# Fitting a Minibinder to a Head Decoration Protein

How can one small chain satisfy a surface that mixes charged side chains, aromatic rings and exposed backbone? Arginines invite acidic partners, rings invite close packing, and backbone groups need well-aimed hydrogen bonds. This site, on a head decoration protein from Desulfovibrionaceae, presented all three to a 65-residue binder.

Target sequence: MTTAEITSSTLLAGHDVITYQVTLASTGAEVMLQRGTPLGRVTATRKFKAWDPAANDGSEVIAALLAETKTVPAAGDAKSDGYVHGEFHKNAIPWGAATADQISDAVWAMAGRGIYVR

Starting binder sequence: QNYLDLDFNNPEDVLAQMEMLLREAPREYLEMSLRGLAAQVSPSIRNAPWFKEARERVLREKMAQ

A model of the two together, with the target as the first chain:
Amino acid sequence: MTTAEITSSTLLAGHDVITYQVTLASTGAEVMLQRGTPLGRVTATRKFKAWDPAANDGSEVIAALLAETKTVPAAGDAKSDGYVHGEFHKNAIPWGAATADQISDAVWAMAGRGIYVR
Amino acid sequence: QNYLDLDFNNPEDVLAQMEMLLREAPREYLEMSLRGLAAQVSPSIRNAPWFKEARERVLREKMAQ
């Protein structure tokens, strides 16, 4: 058993999930987004990208967690799935460079959407 | 239900979100959910009597389940 398998199997914390299809926007460079990546939705386009707490285009607010590891091409979009409701383990979410305060604020905001982190 | 198109400046969407939380949120998460929702809605909604009343109703009904 590897830590990767344990991490993947521990994202879900027990409460049933609701999954929606999400369009992942290209950002000019190919990127692989891990399962569990917090996703923000850009208001103007309704497309998702990795959560960016410094943005002001809507993607600073987490709206889903990526349900599968997905490569987004440098140009063009990728369709994937995102969890929009459920209960998830905090330690299994790839928060990236976010600060502890940014994560704490995000966890409260996510609860308002029905995305729970423990 | 359209969880992706929730507009926190639209009272109809906010009320629909509160009904979703009443239906789907585990009891132990409900107050956190309502606080998180209140932080995201516009100030005019946050301070509106109907929003405060809806929060109280949702808490009361969830506790009665």

The binder's N-terminal loop lay against target Tyr20, Phe48, Val84, Arg41 and Arg46. Its first two helices and the loop between them met target His15, Glu87 and the stretch from Val107 to Tyr116. Each trial edited the template, meaning the best design so far. All structures and effects came from comparing computed models, and none was measured.

## Trial 1: Y29H

Against the template, the Y29H variant lost on predicted affinity. In binder helix 2, Tyr29 had hydrogen-bonded to target Glu87 and packed against Glu87 and Tyr116. Histidine kept the bond but packed only against Tyr116, and binder Ser33 lost its bond to Tyr116. The smaller ring probably filled this position less well.

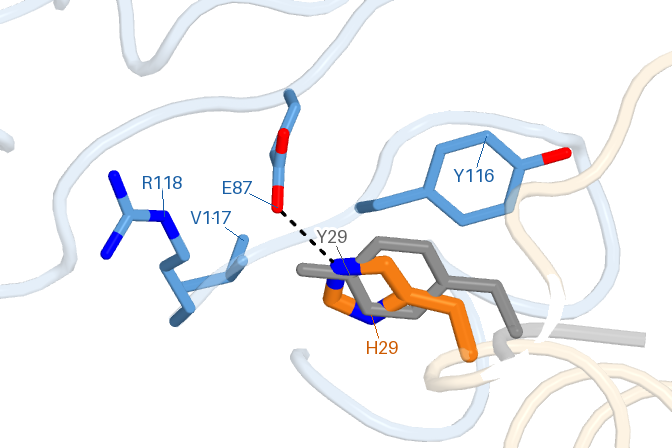
Y29H near target Glu87 and Tyr116, with the old side chain gray, the new one orange and target residues blue. Each close-up shows one of several predicted models, with close polar atoms joined by dashes; a bond that most other predictions lack is treated as absent in the text.

## Trial 2: R35P and L37F

Per the model, R35P with L37F severely impaired recognition of the target. In binder helix 2, Pro35 still touched target Trp108, and Phe37 rested on target Gly112, which leucine had only grazed. Proline may have strained the helix, but the two edits were not separated.

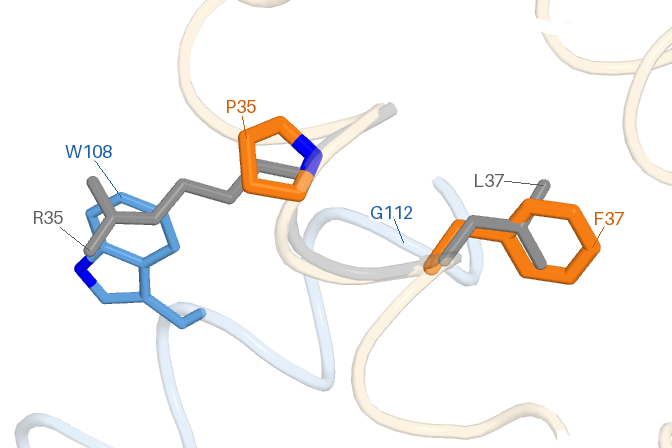
R35P and L37F with target Trp108 and Gly112.

## Trial 3: D5E

The D5E variant's predicted affinity increased. Asp5, in the binder's N-terminal loop, had formed salt bridges with target Arg41 and Arg46. Glutamate kept these and also packed against Arg41, suggesting that its extra methylene gave a more comfortable reach. D5E entered the template.

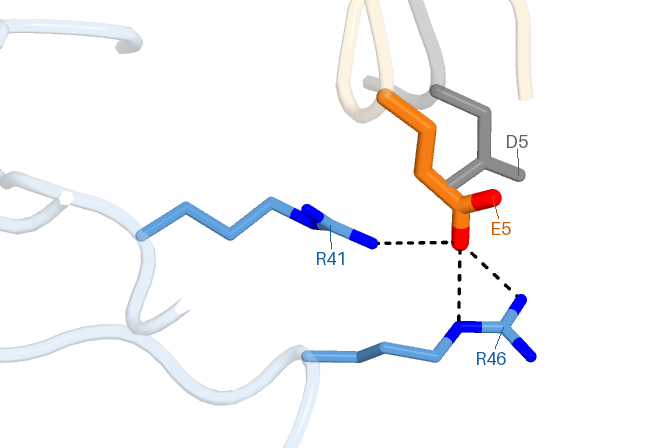
D5E with target Arg41 and Arg46.

## Trial 4: R35A

With R35A, modelled binding worsened. Alanine in binder helix 2 still met target Trp108, but a methyl group offers an indole ring much less than arginine's long, cationic side chain. That difference may explain the loss, although binder Gln17 and Glu24 also gave up some packing.

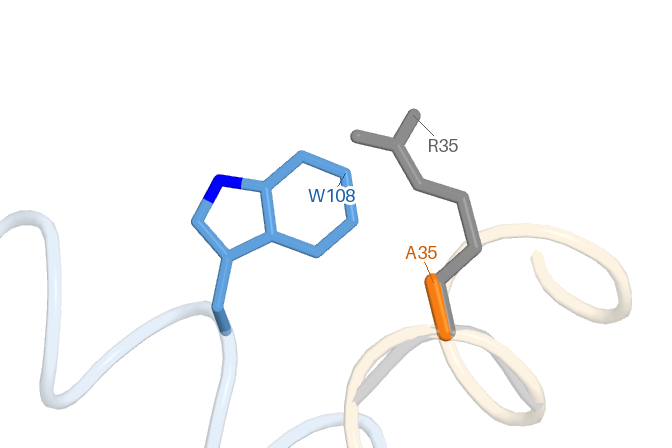
R35A beside target Trp108.

## Trial 5: L59R

The L59R variant beat the template on predicted affinity and replaced it. Position 59, in binder helix 4, had no lasting contact with the target as either leucine or arginine. The contacts did not explain the gain.

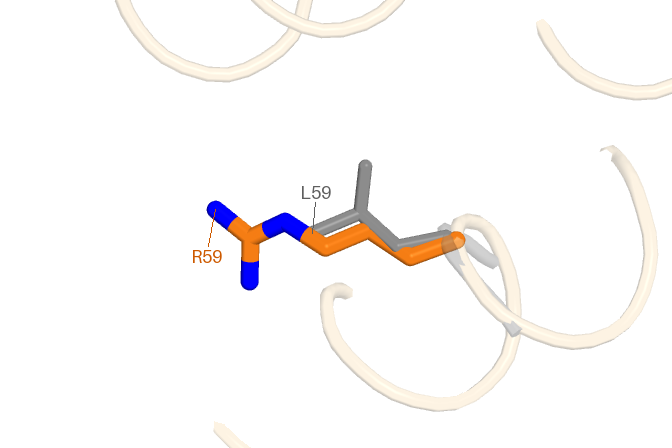
L59R, with no target residue near enough to be drawn.

## Trial 6: E5D

According to the model, E5D greatly weakened recognition. Back in the binder's loop, aspartate kept a salt bridge to target Arg41 but lost both the packing against it and the bridge to target Arg46. Since the charge was unchanged, this again pointed to side-chain length.

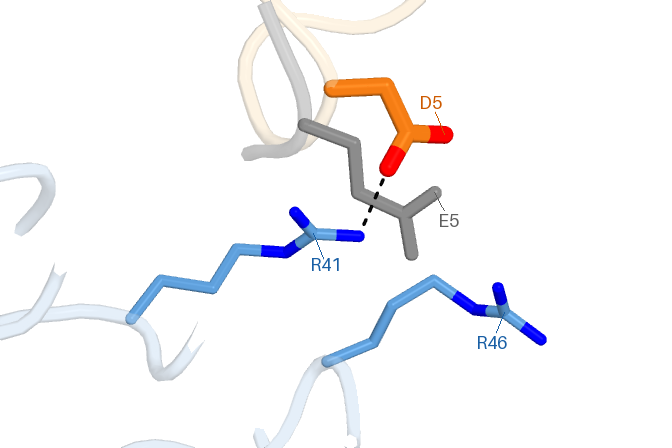
E5D with target Arg41 and Arg46.

## Trial 7: Q17M

Expected affinity was maintained with Q17M. Gln17, in binder helix 1, had hydrogen-bonded to the backbone of target Gly112 and Arg113. Methionine surrendered those bonds but still packed against Arg113, so packing may have been sufficient here. The template kept glutamine.

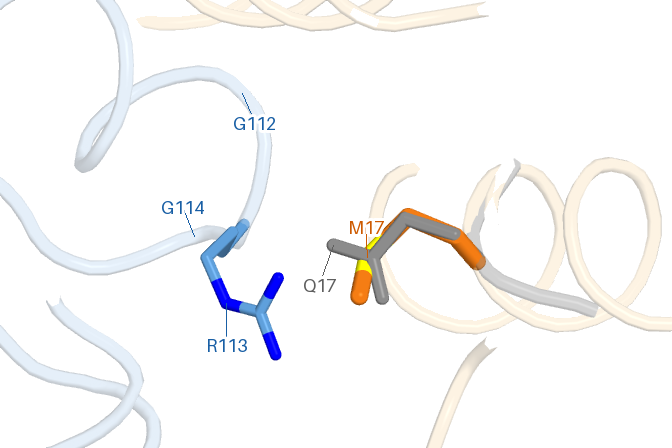
Q17M near target Gly112, Arg113 and Gly114.

## Trial 8: L4A and E24H

Computed binding improved with L4A and E24H together. In the binder's loop, Leu4 had touched target Tyr20, Val22, Phe48 and Val84, whereas alanine sat against Phe48 and Ala63. In binder helix 1, His24 preserved glutamate's backbone hydrogen bond to target His15 and its packing against Ile18 and His85, and added a backbone bond to His85. Either edit could have supplied the gain, and both were carried forward.

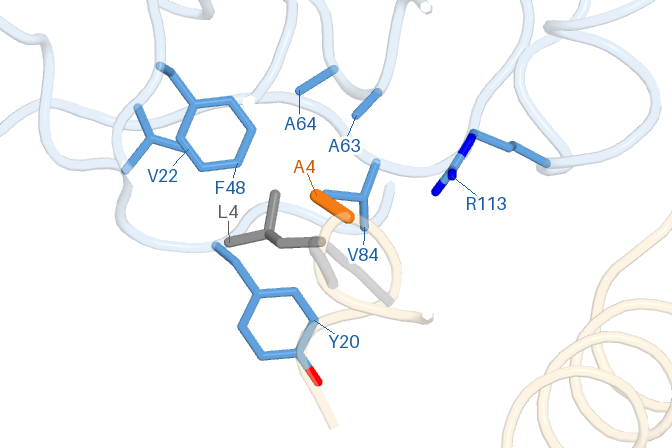
L4A among target Tyr20, Val22, Phe48, Ala63 and Val84.

## Trial 9: Q1L

The Q1L variant tied with the template on predicted affinity and was not adopted. The binder's terminal glutamine had made a backbone hydrogen bond to target Tyr20, while leucine only brushed that residue. The bond apparently contributed little.

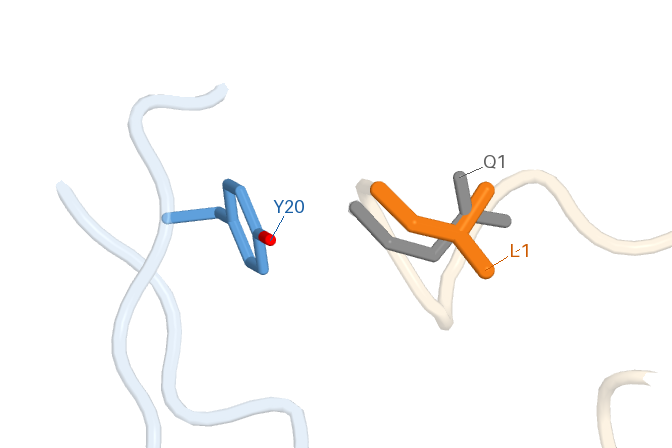
Q1L beside target Tyr20.

## Trial 10: A4L and L37R

In the model, A4L with L37R sharply impaired recognition. Previously, binder Ala4 had rested on target Phe48 and Ala63, and Leu37 in helix 2 had skimmed target Gly112. The variant could not be placed reliably on the target, so its contacts offered no explanation. Earlier templates had accommodated Leu4, which cast suspicion on Arg37 without isolating it.

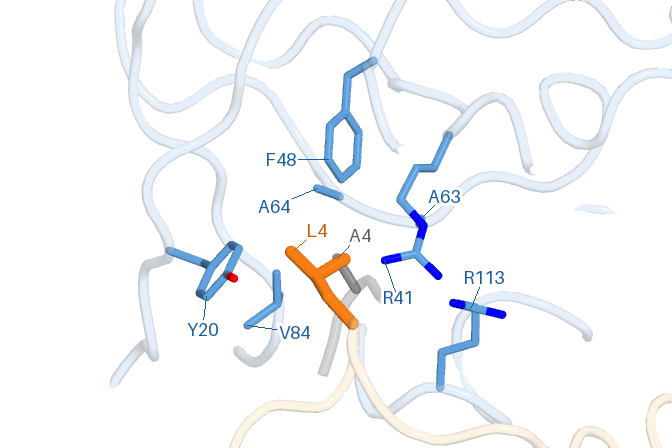
A4L near target Tyr20, Phe48, Ala63 and Val84.

## Trial 11: Y29F and Q40D

Predicted affinity decreased with Y29F and Q40D. Both positions in binder helix 2 kept their packing but lost hydrogen bonding. Phe29 lacked the hydroxyl that had bonded to target Glu87, and Asp40 could not donate to the backbone of target Ala109 as glutamine had. Either loss might have been responsible.

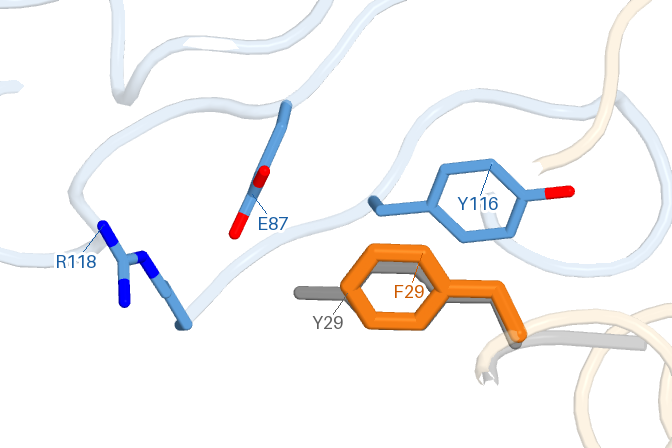
Y29F with target Glu87, Tyr116 and Arg118.

## Trial 12: Q1N and F8K

Modelled binding became much worse with Q1N and F8K. In the binder's loop, Asn1 lost the backbone bond to target Tyr20, and Lys8 lost phenylalanine's packing against target Arg113. Because position 1 had tolerated leucine, the likelier cause was exchanging an aromatic ring for a positive charge near arginine, though this remained an inference.

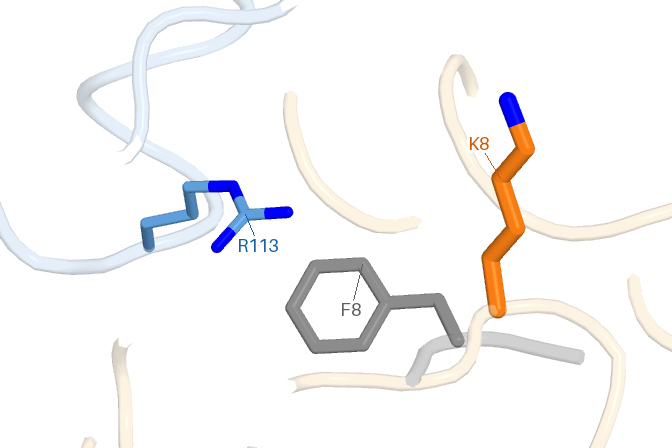
F8K near target Arg113.

## Trial 13: E5Q

The E5Q variant matched the template on expected affinity. Binder Glu5, which by now bridged only to target Arg46 while packing against Arg41, gave way to a neutral residue of similar length. Glutamine hydrogen-bonded to both arginines and packed against target Arg46 and Phe48, apparently compensating for the missing charge. The template retained glutamate.

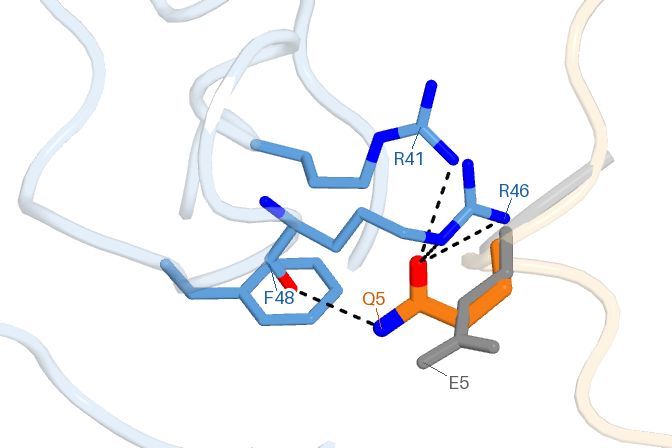
E5Q with target Arg41, Arg46 and Phe48.

## Trial 14: Q1E

Per the model, Q1E probably left recognition intact, and the template stayed unchanged. Glutamate at the binder's terminus lost the backbone bond to target Tyr20 and only grazed Thr19 and Tyr20. Position 1 thus seemed to accept an acid as readily as a hydrophobic residue.

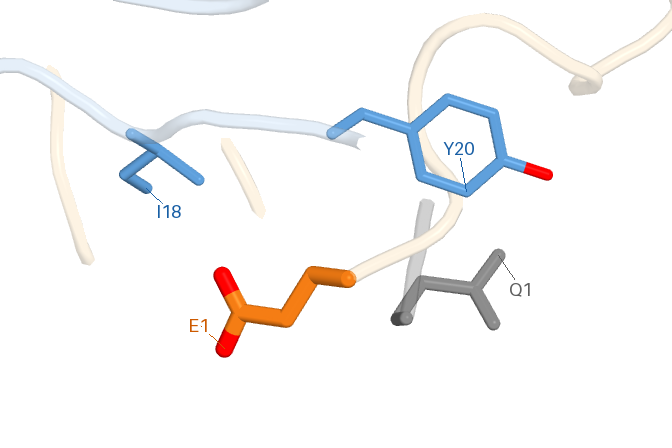
Q1E near target Ile18 and Tyr20.

## Trial 15: E5S and S33H

Predicted affinity fell steeply with E5S and S33H. Binder Ser5 lost the salt bridge to target Arg46 and scarcely reached Arg41. In binder helix 2, His33 kept serine's hydrogen bond to target Tyr116, traded a bond to the Ala111 backbone for one to Gly112, and packed against all three. Meanwhile, binder Gln17 lost its bonds to the target backbone. Short reach at position 5, crowding at 33, or both could have been the cause.

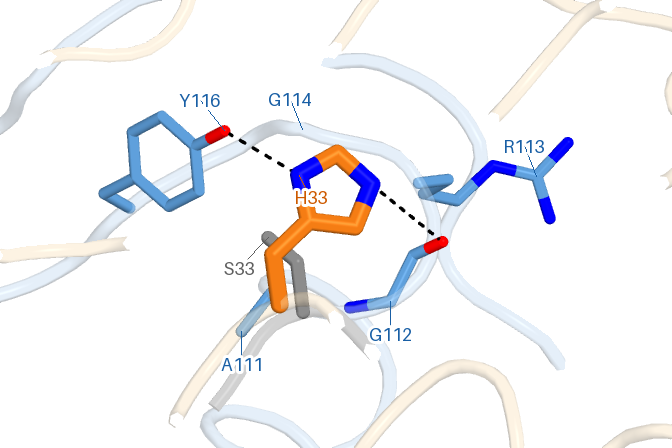
S33H beside target Ala111, Gly112 and Tyr116.

## Trial 16: A4Y

Computed binding worsened greatly with A4Y. Tyrosine in the binder's loop extended alanine's contacts with target Phe48 and Ala63 to include Tyr20, Arg41 and Val84, yet binder His24 lost its backbone bond to target His85. The bulky ring may have shifted the binder, showing that broader contact need not mean a better fit.

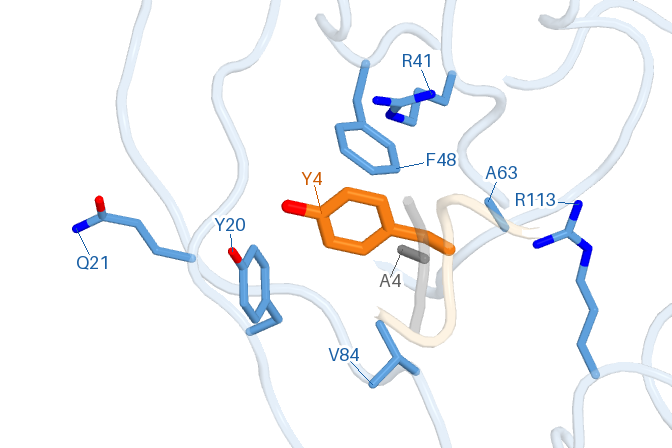
A4Y among target Tyr20, Arg41, Phe48, Ala63 and Val84.

## The final design

The best design overall emerged from trial 8 and carried L4A, D5E, E24H and L59R. Its interface was modelled with confidence, and its predicted binding far surpassed that of the starting design.

Final binder sequence: QNYAELDFNNPEDVLAQMEMLLRHAPREYLEMSLRGLAAQVSPSIRNAPWFKEARERVRREKMAQ

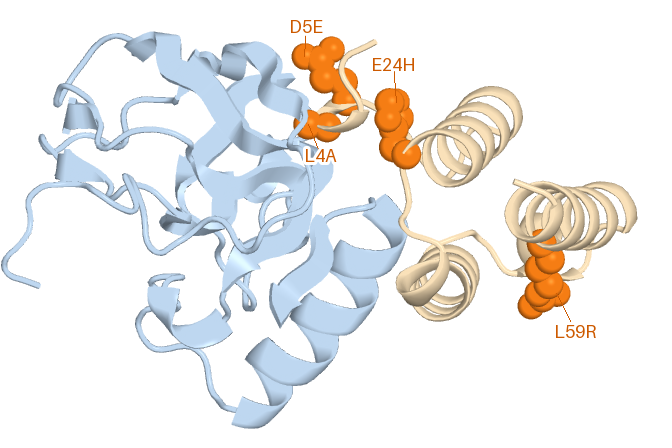
The final complex, with the target pale blue, the binder pale orange and side chains changed from the start as orange spheres.

## What this target wants from a binder

In the binder's N-terminal loop, the predictions favored glutamate or glutamine at position 5, long and polar enough to engage target Arg41 and Arg46. They disfavored the shorter aspartate there, and tyrosine at position 4, where alanine fitted against target Phe48 and Ala63. Position 1 was permissive.

In the binder's helices, they favored tyrosine over histidine at 29, facing target Glu87 and Tyr116, and arginine over alanine at 35, against target Trp108. Position 17 accepted glutamine or methionine beside target Arg113. Arg59 was favored for reasons the interface did not reveal.

Support for binder Ala4, Phe8 against target Arg113, His24 against His85, Ser33 beside Tyr116 and Gln40 at the Ala109 backbone came partly or wholly from paired edits and was less certain. The same caution applied to avoiding proline at 35 and phenylalanine or arginine at 37. Binder Tyr3, Pro26 and Met32 packed against the target but were never varied. Overall, the predictions favored side chains of suitable length and shape over those that simply touched more of the target.